The starting design is a nanobody (VHH) modelled against the addiction module toxin RelE from the Parcubacteria group.

Target sequence: MEIRNFSTDVDKFLESLEEITRSKVSKVLHMLIMVGNEIEMPYSKSLGGGLFELRISGKVPIRIIYCFHENCAILLHAFAKKTDRIAKRELDLAKRRQTAIS

Starting nanobody: QLQLVETGGGLVKPGGSLRLSCVVSYFSILFQAMAWVRQAPGKELEWVSSISVLGASTYYEDSVKGRFTISTDNAKNTLYLQMSSLKPEDTAVYYCARVTGMDIRDLSSLDHWGQGTQVTVSS

A model of the two together, with the target as the first chain:
């Protein structure tokens, strides 16, 4: 399965991370490439409505909201988790971007 | 600030091979789709090849399929183009570029590229 970034803010965020965190993100993205839609907890969680969350643990937990489109995983929004829940703003942005793909 | 430096060009006979390198500074290519483009004398810029995030897929313009191979070395932050079975029509300045749009094979999705490296295929 191929991975594509929705826009440059996704890749800019990922590039801004510390080297160790980038390495962890890379490993989870490699798993998504190899396993595709069979990826499961602890690495991925369904958010409903065709949205999924990649979960990268560490000193600063990272979340990447994505969807599947035409045999690609589209990375819609990436952010550092500041609380135990995904803020509505982050999820709403991902929903808008998902809609724009079709 | 992002810098891309292409090297590895030169003069080669038809049927020969070259490996182009693109060393990227001040930015990691780990999560980037990257591309090679070229411009022959008097012609428009032409997309040649692209590689997706983490190398999951590679794409080639029809005339170079089977002869060119795009790859990355993320530890060296370097993009490569291995060219073989070179033809006179491959003569051009070759540029590497960062892909910023979702269509990684479209020139309009490319941002920022280096100064280029000359490839000349001649008897």
């Amino acid at each position: 399965m191929e991975i594509r970034n929705f826009s440059t803010d996704v890749d800019k965020f990922l590039e801004s991370l510390e080297e160790i965190t980038r390495s962890k993100v890379s490993k989870v993205l490699h798993m998504l490439i190899m396993v595709g839609n069979e990826i499961e907890m602890p690495y991925s969680k369904s958010l409903g409505g065709g949205l999924f969350e990649l979960r990268i643990s560490g000193k600063v937990p990272i979340r990447i909201i994505y969807c599947f489109h035409e045999n690609c995983a589209i990375l819609l929004h990436a952010f550092a988790k500041k609380t135990d829940r995904i803020a509505k703003r982050e999820l709403d942005l991902a929903k808008r971007r998902q809609t724009a793909i079709s | 600030q992002l810098q891309l430096v292409e090297t590895g060009g030169g003069l080669v006979k038809p049927g020969g091979s070259l490996r182009l390198s693109c060393v990227v500074s001040y930015f990691s290519i780990l999560f980037q789709a990257m591309a090679w483009v070229r411009q022959a004398p008097g012609k428009e810029l032409e997309w040649v090849s692209s590689i997706s995030v983490l190398g999951a897929s590679t794409y080639y313009e029809d005339s170079v399929k089977g002869r060119f191979t795009i790859s990355t070395d993320n530890a060296k932050n370097t993009l490569y183009l291995q060219m073989s079975s070179l033809k006179p029509e491959d003569t051009a300045v070759y540029y590497c570029a960062r892909v910023t749009g979702m269509d990684i094979r479209d020139l309009s999705s490319l941002d920022h590229w280096g100064q280029g490296t000359q490839v000349t295929v001649s008897s």

All structures and effects on binding here are computed, not measured. Residues are numbered sequentially along each chain, not by an antibody scheme.

In CDR1, F31 lies against the target's helical residues L14, R22, V25, S26 and L29, while F27, S28 and Q32 meet its acidic E15 or D11. CDR2 covers the target strand from E2 to R4 and the helix around L29, H30 and I33. CDR3 reaches target F6, T8 and I74. Each round makes one substitution in the parent sequence, the best design so far.

## Round 1: S52T

Binder S52, in CDR2, rests against target E2. What does an added methyl group do? It is predicted to impair binding, so serine stays. The variant cannot be placed reliably, but a branched side chain may crowd this spot.

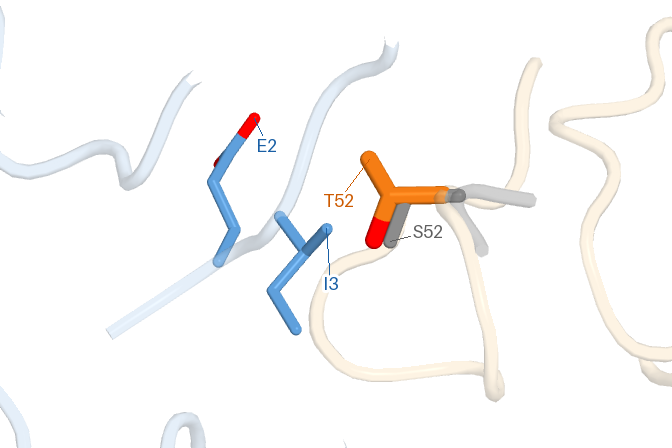
S52T beside target E2 and I3, with the old side chain gray, the new one orange and target residues blue. Each close-up shows one of several predicted models, with close polar atoms joined by dashes; the description keeps to bonds found in a majority of the models.

## Round 2: F31K

Binder F31 contacts target L14, R22, V25, S26 and L29, with backbone hydrogen bonds to N5 and E15. How does lysine fare here? Predicted affinity falls sharply, and F31 is kept. No dependable pose emerges; a flexible, charged chain probably cannot replace a ring on this largely nonpolar patch.

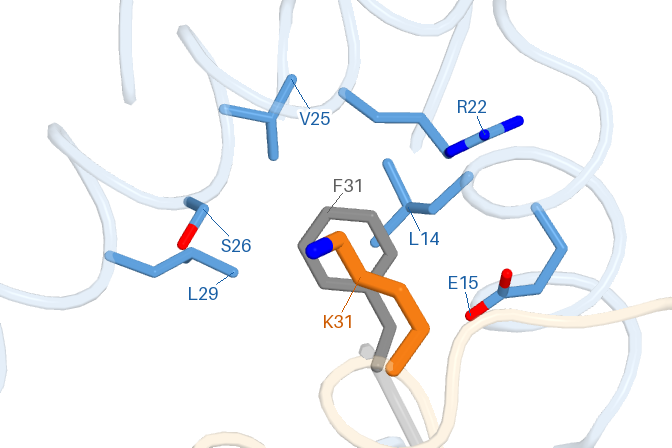
F31K laid onto the parent's pose, with target L14, E15, R22, V25, S26 and L29.

## Round 3: V53S

What happens when binder V53, which lies against target I3, becomes serine? The variant is expected to be a much weaker binder and is dropped. Its placement is uncertain, but a small hydroxyl side chain likely gives up the hydrophobic contact with I3.

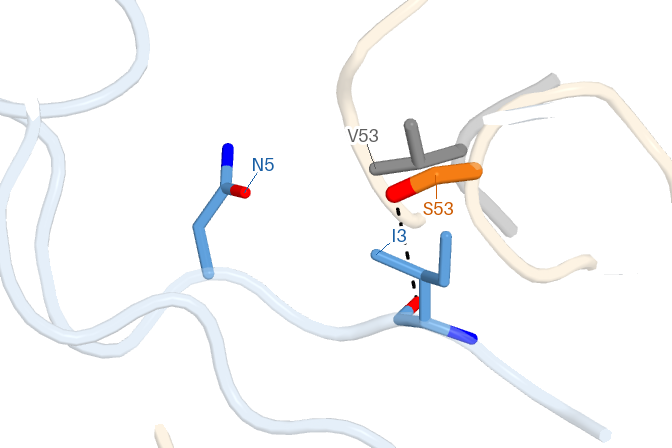
V53S with target I3 and N5.

## Round 4: L54H

Binder L54, in CDR2, nestles against L29, H30 and I33 on a target helix. Does histidine suit that surface? It comes out far behind in the prediction, and leucine remains. There is no trustworthy pose, though a flat, polar ring plausibly matches the site poorly.

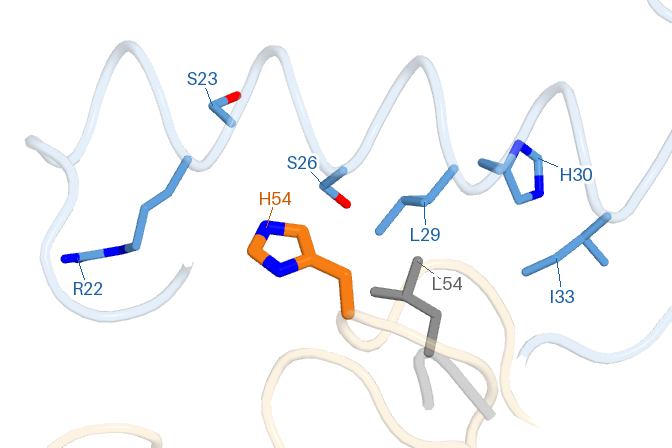
L54H near target S26, L29, H30 and I33.

## Round 5: L54I

How does isoleucine compare with its isomer, binder L54, against target L29, H30 and I33? The swap is computed to be strongly unfavorable and is discarded. The binding geometry is left unresolved. Since both residues are hydrophobic, the position of the branch seems to matter.

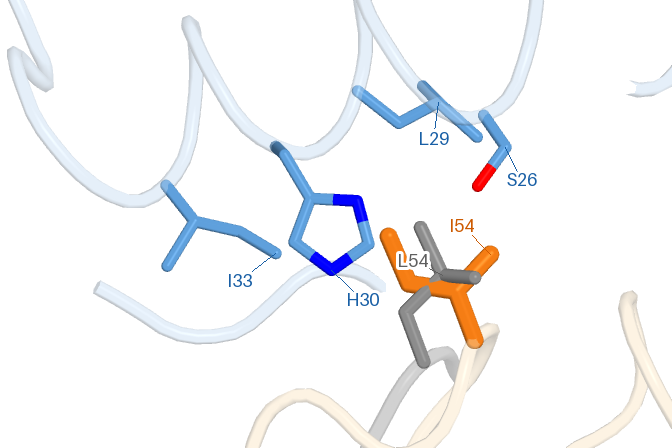
L54I with target S26, L29, H30 and I33.

## Round 6: Y59R

Binder Y59, in CDR2, leans on target E2 and hydrogen-bonds to both E2 and R4. What does arginine bring? Predicted affinity falls, so tyrosine stays. The new contacts are uncertain; repulsion from R4 may offset any attraction to E2.

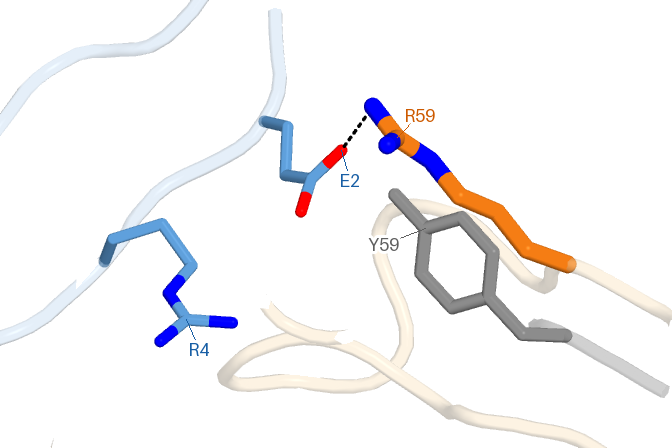
Y59R beside target E2 and R4.

## Round 7: L30N

Binder L30, in CDR1, only grazes target E15, R22 and S26. Does changing it to asparagine matter? The variant comes out behind in the prediction and is set aside. It has no reliable pose, and leucine's faint contacts do not explain the loss.

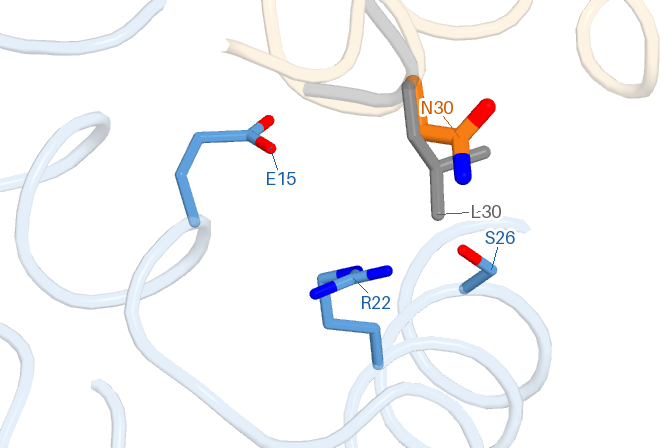
L30N near target E15, R22 and S26.

## Round 8: G101T

Binder G101, in CDR3, has no consistent contact with the target. What follows from putting threonine there? Predicted affinity rises sharply, and G101T enters the parent sequence. The threonine merely brushes target N5 and F6, too little to explain the gain. It may restrict a flexible loop to a shape that suits the target.

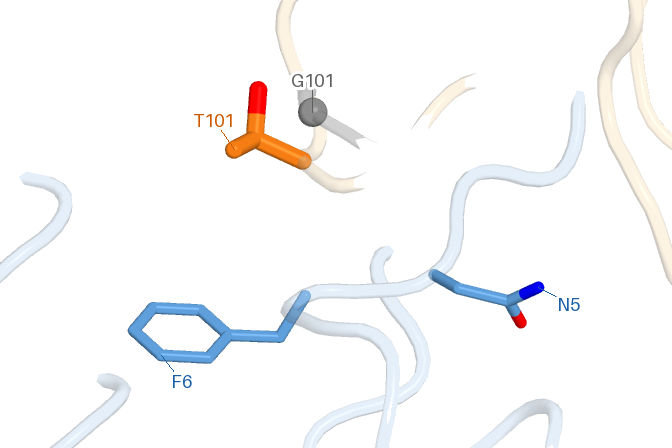
G101T with target N5 and F6.

## Round 9: F31D

Binder F31 still covers target L14, R22, V25, S26 and L29, with a backbone hydrogen bond to N5. How does aspartate do? It is predicted to impair binding severely, and F31 stays. The complex cannot be modelled with confidence. Both charges have now fared poorly, suggesting that the patch needs nonpolar bulk.

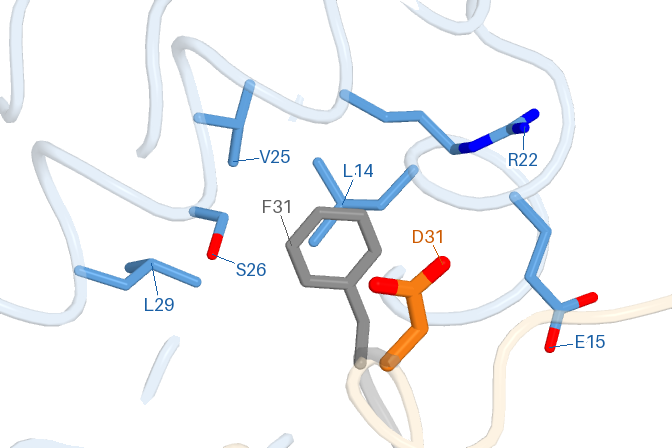
F31D laid onto the parent's pose, with target L14, E15, R22, V25, S26 and L29.

## Round 10: L54F

What if the larger phenylalanine replaces binder L54 against target L29, H30 and I33? A far weaker binder is expected, so leucine is retained. No convincing pose is found; the rigid ring may not fit a space that suits leucine.

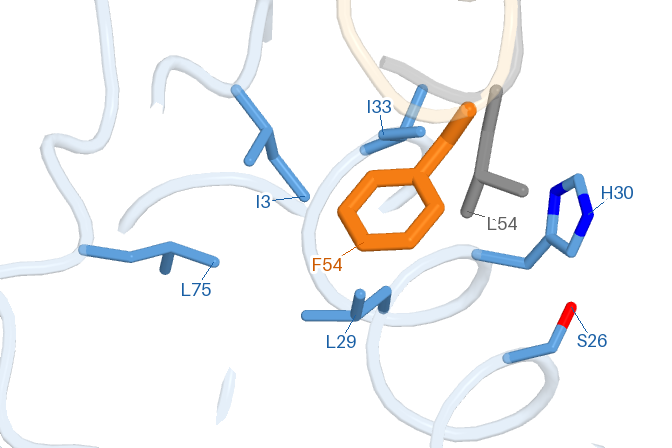
L54F laid onto the parent's pose, with target I3, S26, L29, H30, I33 and L75.

## Round 11: Q32T

Binder Q32, in CDR1, touches target D11 and hydrogen-bonds to it. How does the shorter threonine compare? It is predicted to improve binding and is carried forward. T32 keeps the hydrogen bond without the packing, and binder T100 gains a backbone-to-backbone hydrogen bond with target T8. A compact side chain may let the neighboring loop settle closer.

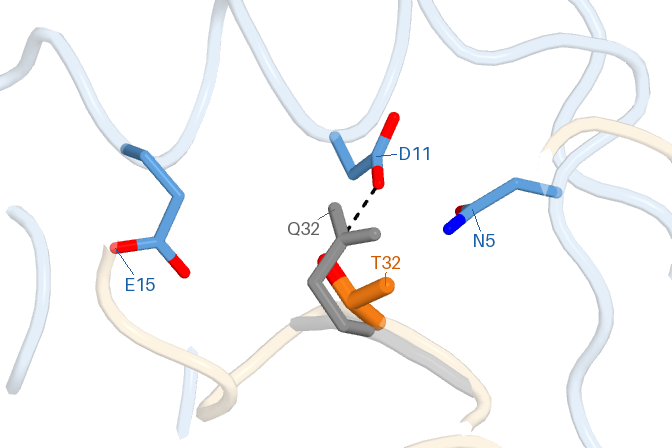
Q32T with target N5, D11 and E15.

## Round 12: M102Q

Binder M102, in CDR3, now lies against target R4, F6, I74 and I101, with backbone hydrogen bonds to R4 and N5. What does glutamine, similar in length but polar, do? It is computed to be unfavorable, and methionine stays. Q102 keeps the hydrogen bonds and the R4 contact but loses F6, I74 and I101, so lost hydrophobic packing is the likely cost.

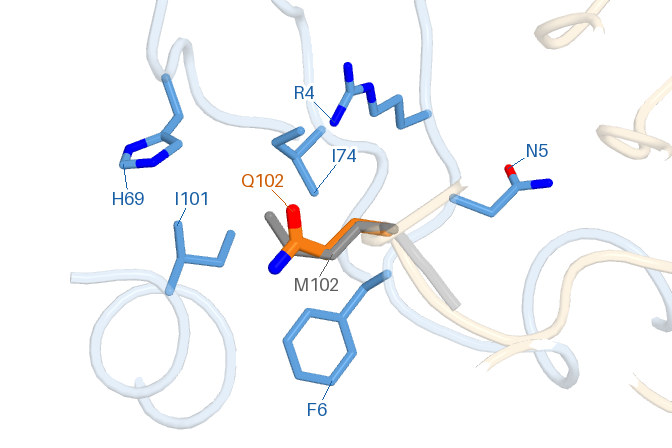
M102Q among target R4, N5, F6, H69, I74 and I101.

## Round 13: L54N

Asparagine branches at the same carbon as leucine. Can it stand in for binder L54 at target L29, H30 and I33? Predicted affinity falls steeply, and the parent sequence stands. The variant's placement is unclear. Taken together, the substitutions here suggest a need for both leucine's shape and its hydrophobicity.

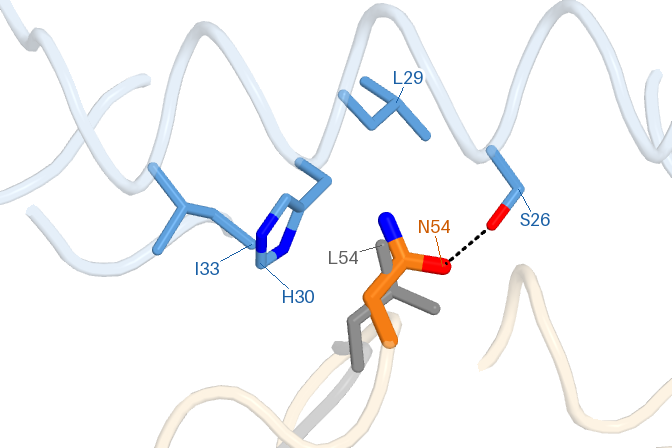
L54N with target S26, L29, H30 and I33.

## Round 14: Y26G

Binder Y26, in CDR1, makes no lasting contact with the target. What does removing its side chain do? Predicted binding is essentially unchanged, so Y26 stays. Glycine does not engage the target either. Binder T32 gains a hydrogen bond to target E15, with no evident net benefit.

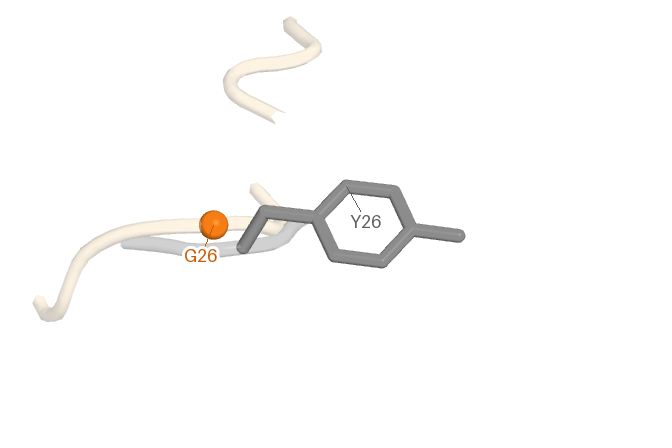
Y26G, with no target residue close enough to be drawn.

## Round 15: T100A

Binder T100, in CDR3, rests on target T8, and their backbones share a hydrogen bond. How does alanine fare? It comes out about level in the prediction and is not adopted. The packing goes but the backbone bond survives, suggesting that the side chain adds little.

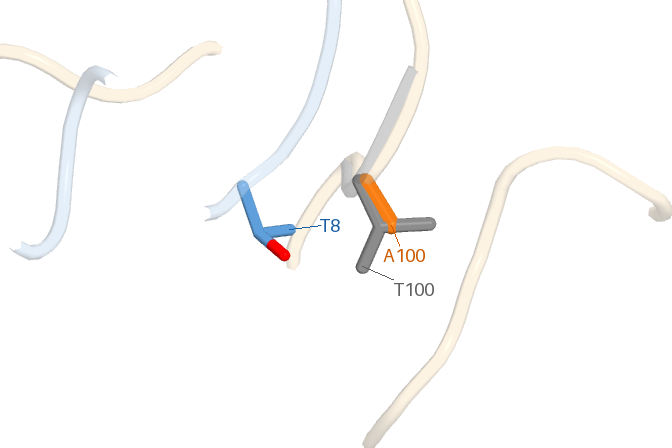
T100A beside target T8.

## Round 16: S28G

Binder S28, in CDR1, by now only skims target E15. What happens with glycine? The variant comes out ahead in the prediction and becomes the parent sequence. G28 touches E15 just as lightly, and binder F27 stops packing against E15. These contacts do not explain the gain; glycine may allow a more comfortable loop conformation.

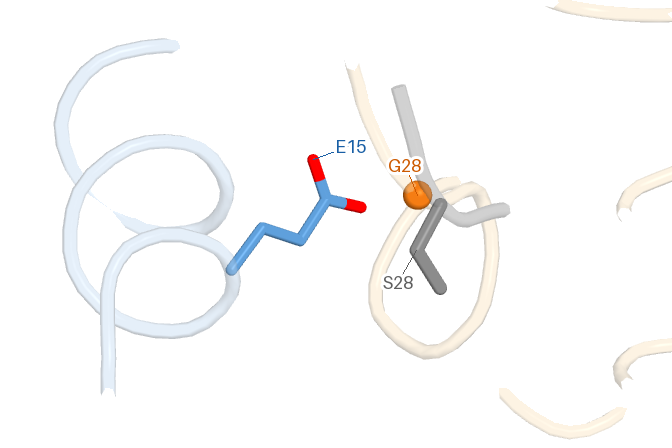
S28G beside target E15.

## Round 17: S57N

Binder S57, in CDR2, sits against target E2 and hydrogen-bonds to it. Does asparagine change anything? Predicted affinity holds about steady, and serine is kept. N57 makes the same contacts, probably because either side chain can donate a hydrogen bond to the carboxylate.

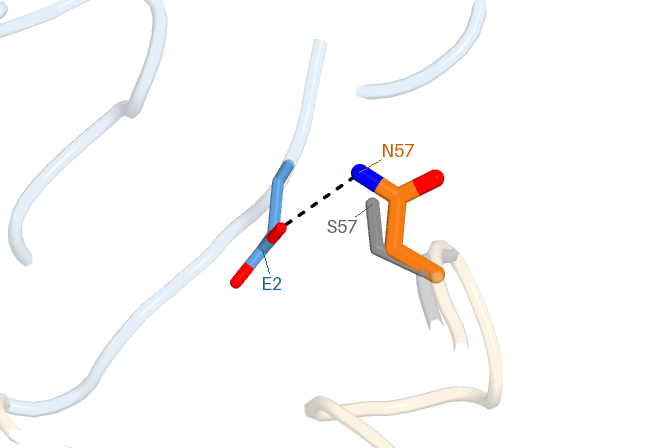
S57N with target E2.

## Round 18: F27E

Binder F27, in CDR1, no longer has a steady partner on the target. What does glutamate do here? It is computed to be highly unfavorable, so F27 stays. No reliable pose results, and direct contacts offer no explanation. The ring may support the loop's fold, or the new charge may repel target E15.

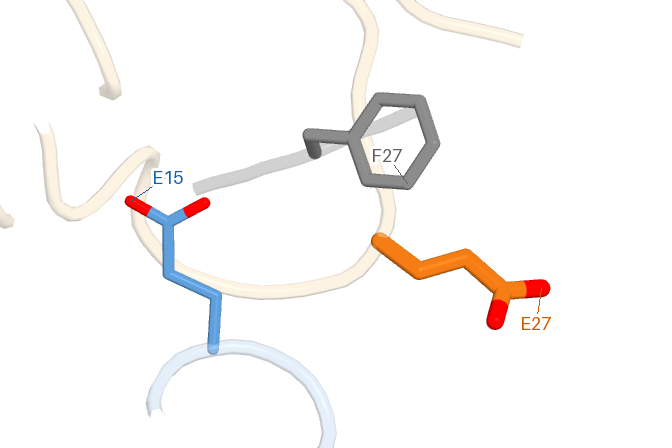
F27E laid onto the parent's pose, near target E15.

## Round 19: T100G

Binder T100 meets target T8 through packing and a backbone hydrogen bond. What if its side chain goes entirely? The change is computed to be roughly neutral, and threonine remains. G100 keeps the backbone bond, while binder M102 gains packing with target F6 and loses it with R4. As with alanine, the backbone appears to be what counts.

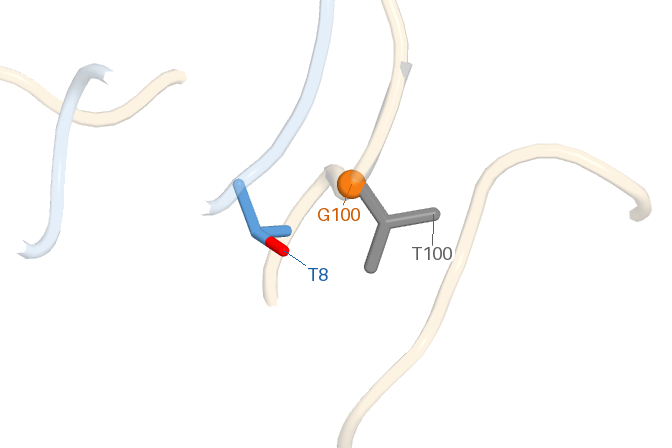
T100G beside target T8.

## The best design and what the predictions favor

The best design carries S28G/Q32T/G101T and is expected to be a much stronger binder than the start, with a confidently modelled interface.

Final sequence: QLQLVETGGGLVKPGGSLRLSCVVSYFGILFTAMAWVRQAPGKELEWVSSISVLGASTYYEDSVKGRFTISTDNAKNTLYLQMSSLKPEDTAVYYCARVTTMDIRDLSSLDHWGQGTQVTVSS

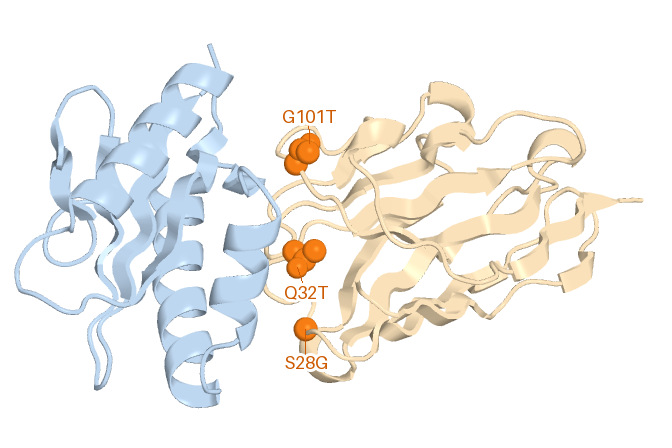
The whole final complex, with the target pale blue, the binder pale orange and side chains that differ from the start as orange spheres.

Against this target, the predictions favor well-fitted hydrophobic side chains. Binder F31 covers the patch around target L14, V25 and L29, and binder L54 fits against target L29, H30 and I33. Binder V53 meets target I3, while binder M102 reaches target I74 and I101.

Around these, they favor hydrogen bonds: threonine at binder position 32 for target D11, serine or asparagine at 57 for target E2, and tyrosine at 59 for target E2 and R4. Binder position 100 bonds through its backbone and tolerates alanine or glycine. Binder T101, G28, F27 and L30 are preferred despite little direct contact, perhaps because they shape the loops.

The predictions argue against a charge at binder position 31, glutamate at 27, arginine at 59, threonine at 52, and polar replacements at 30, 53 or 102. At 54 they favor leucine over every alternative tried, even the hydrophobic ones.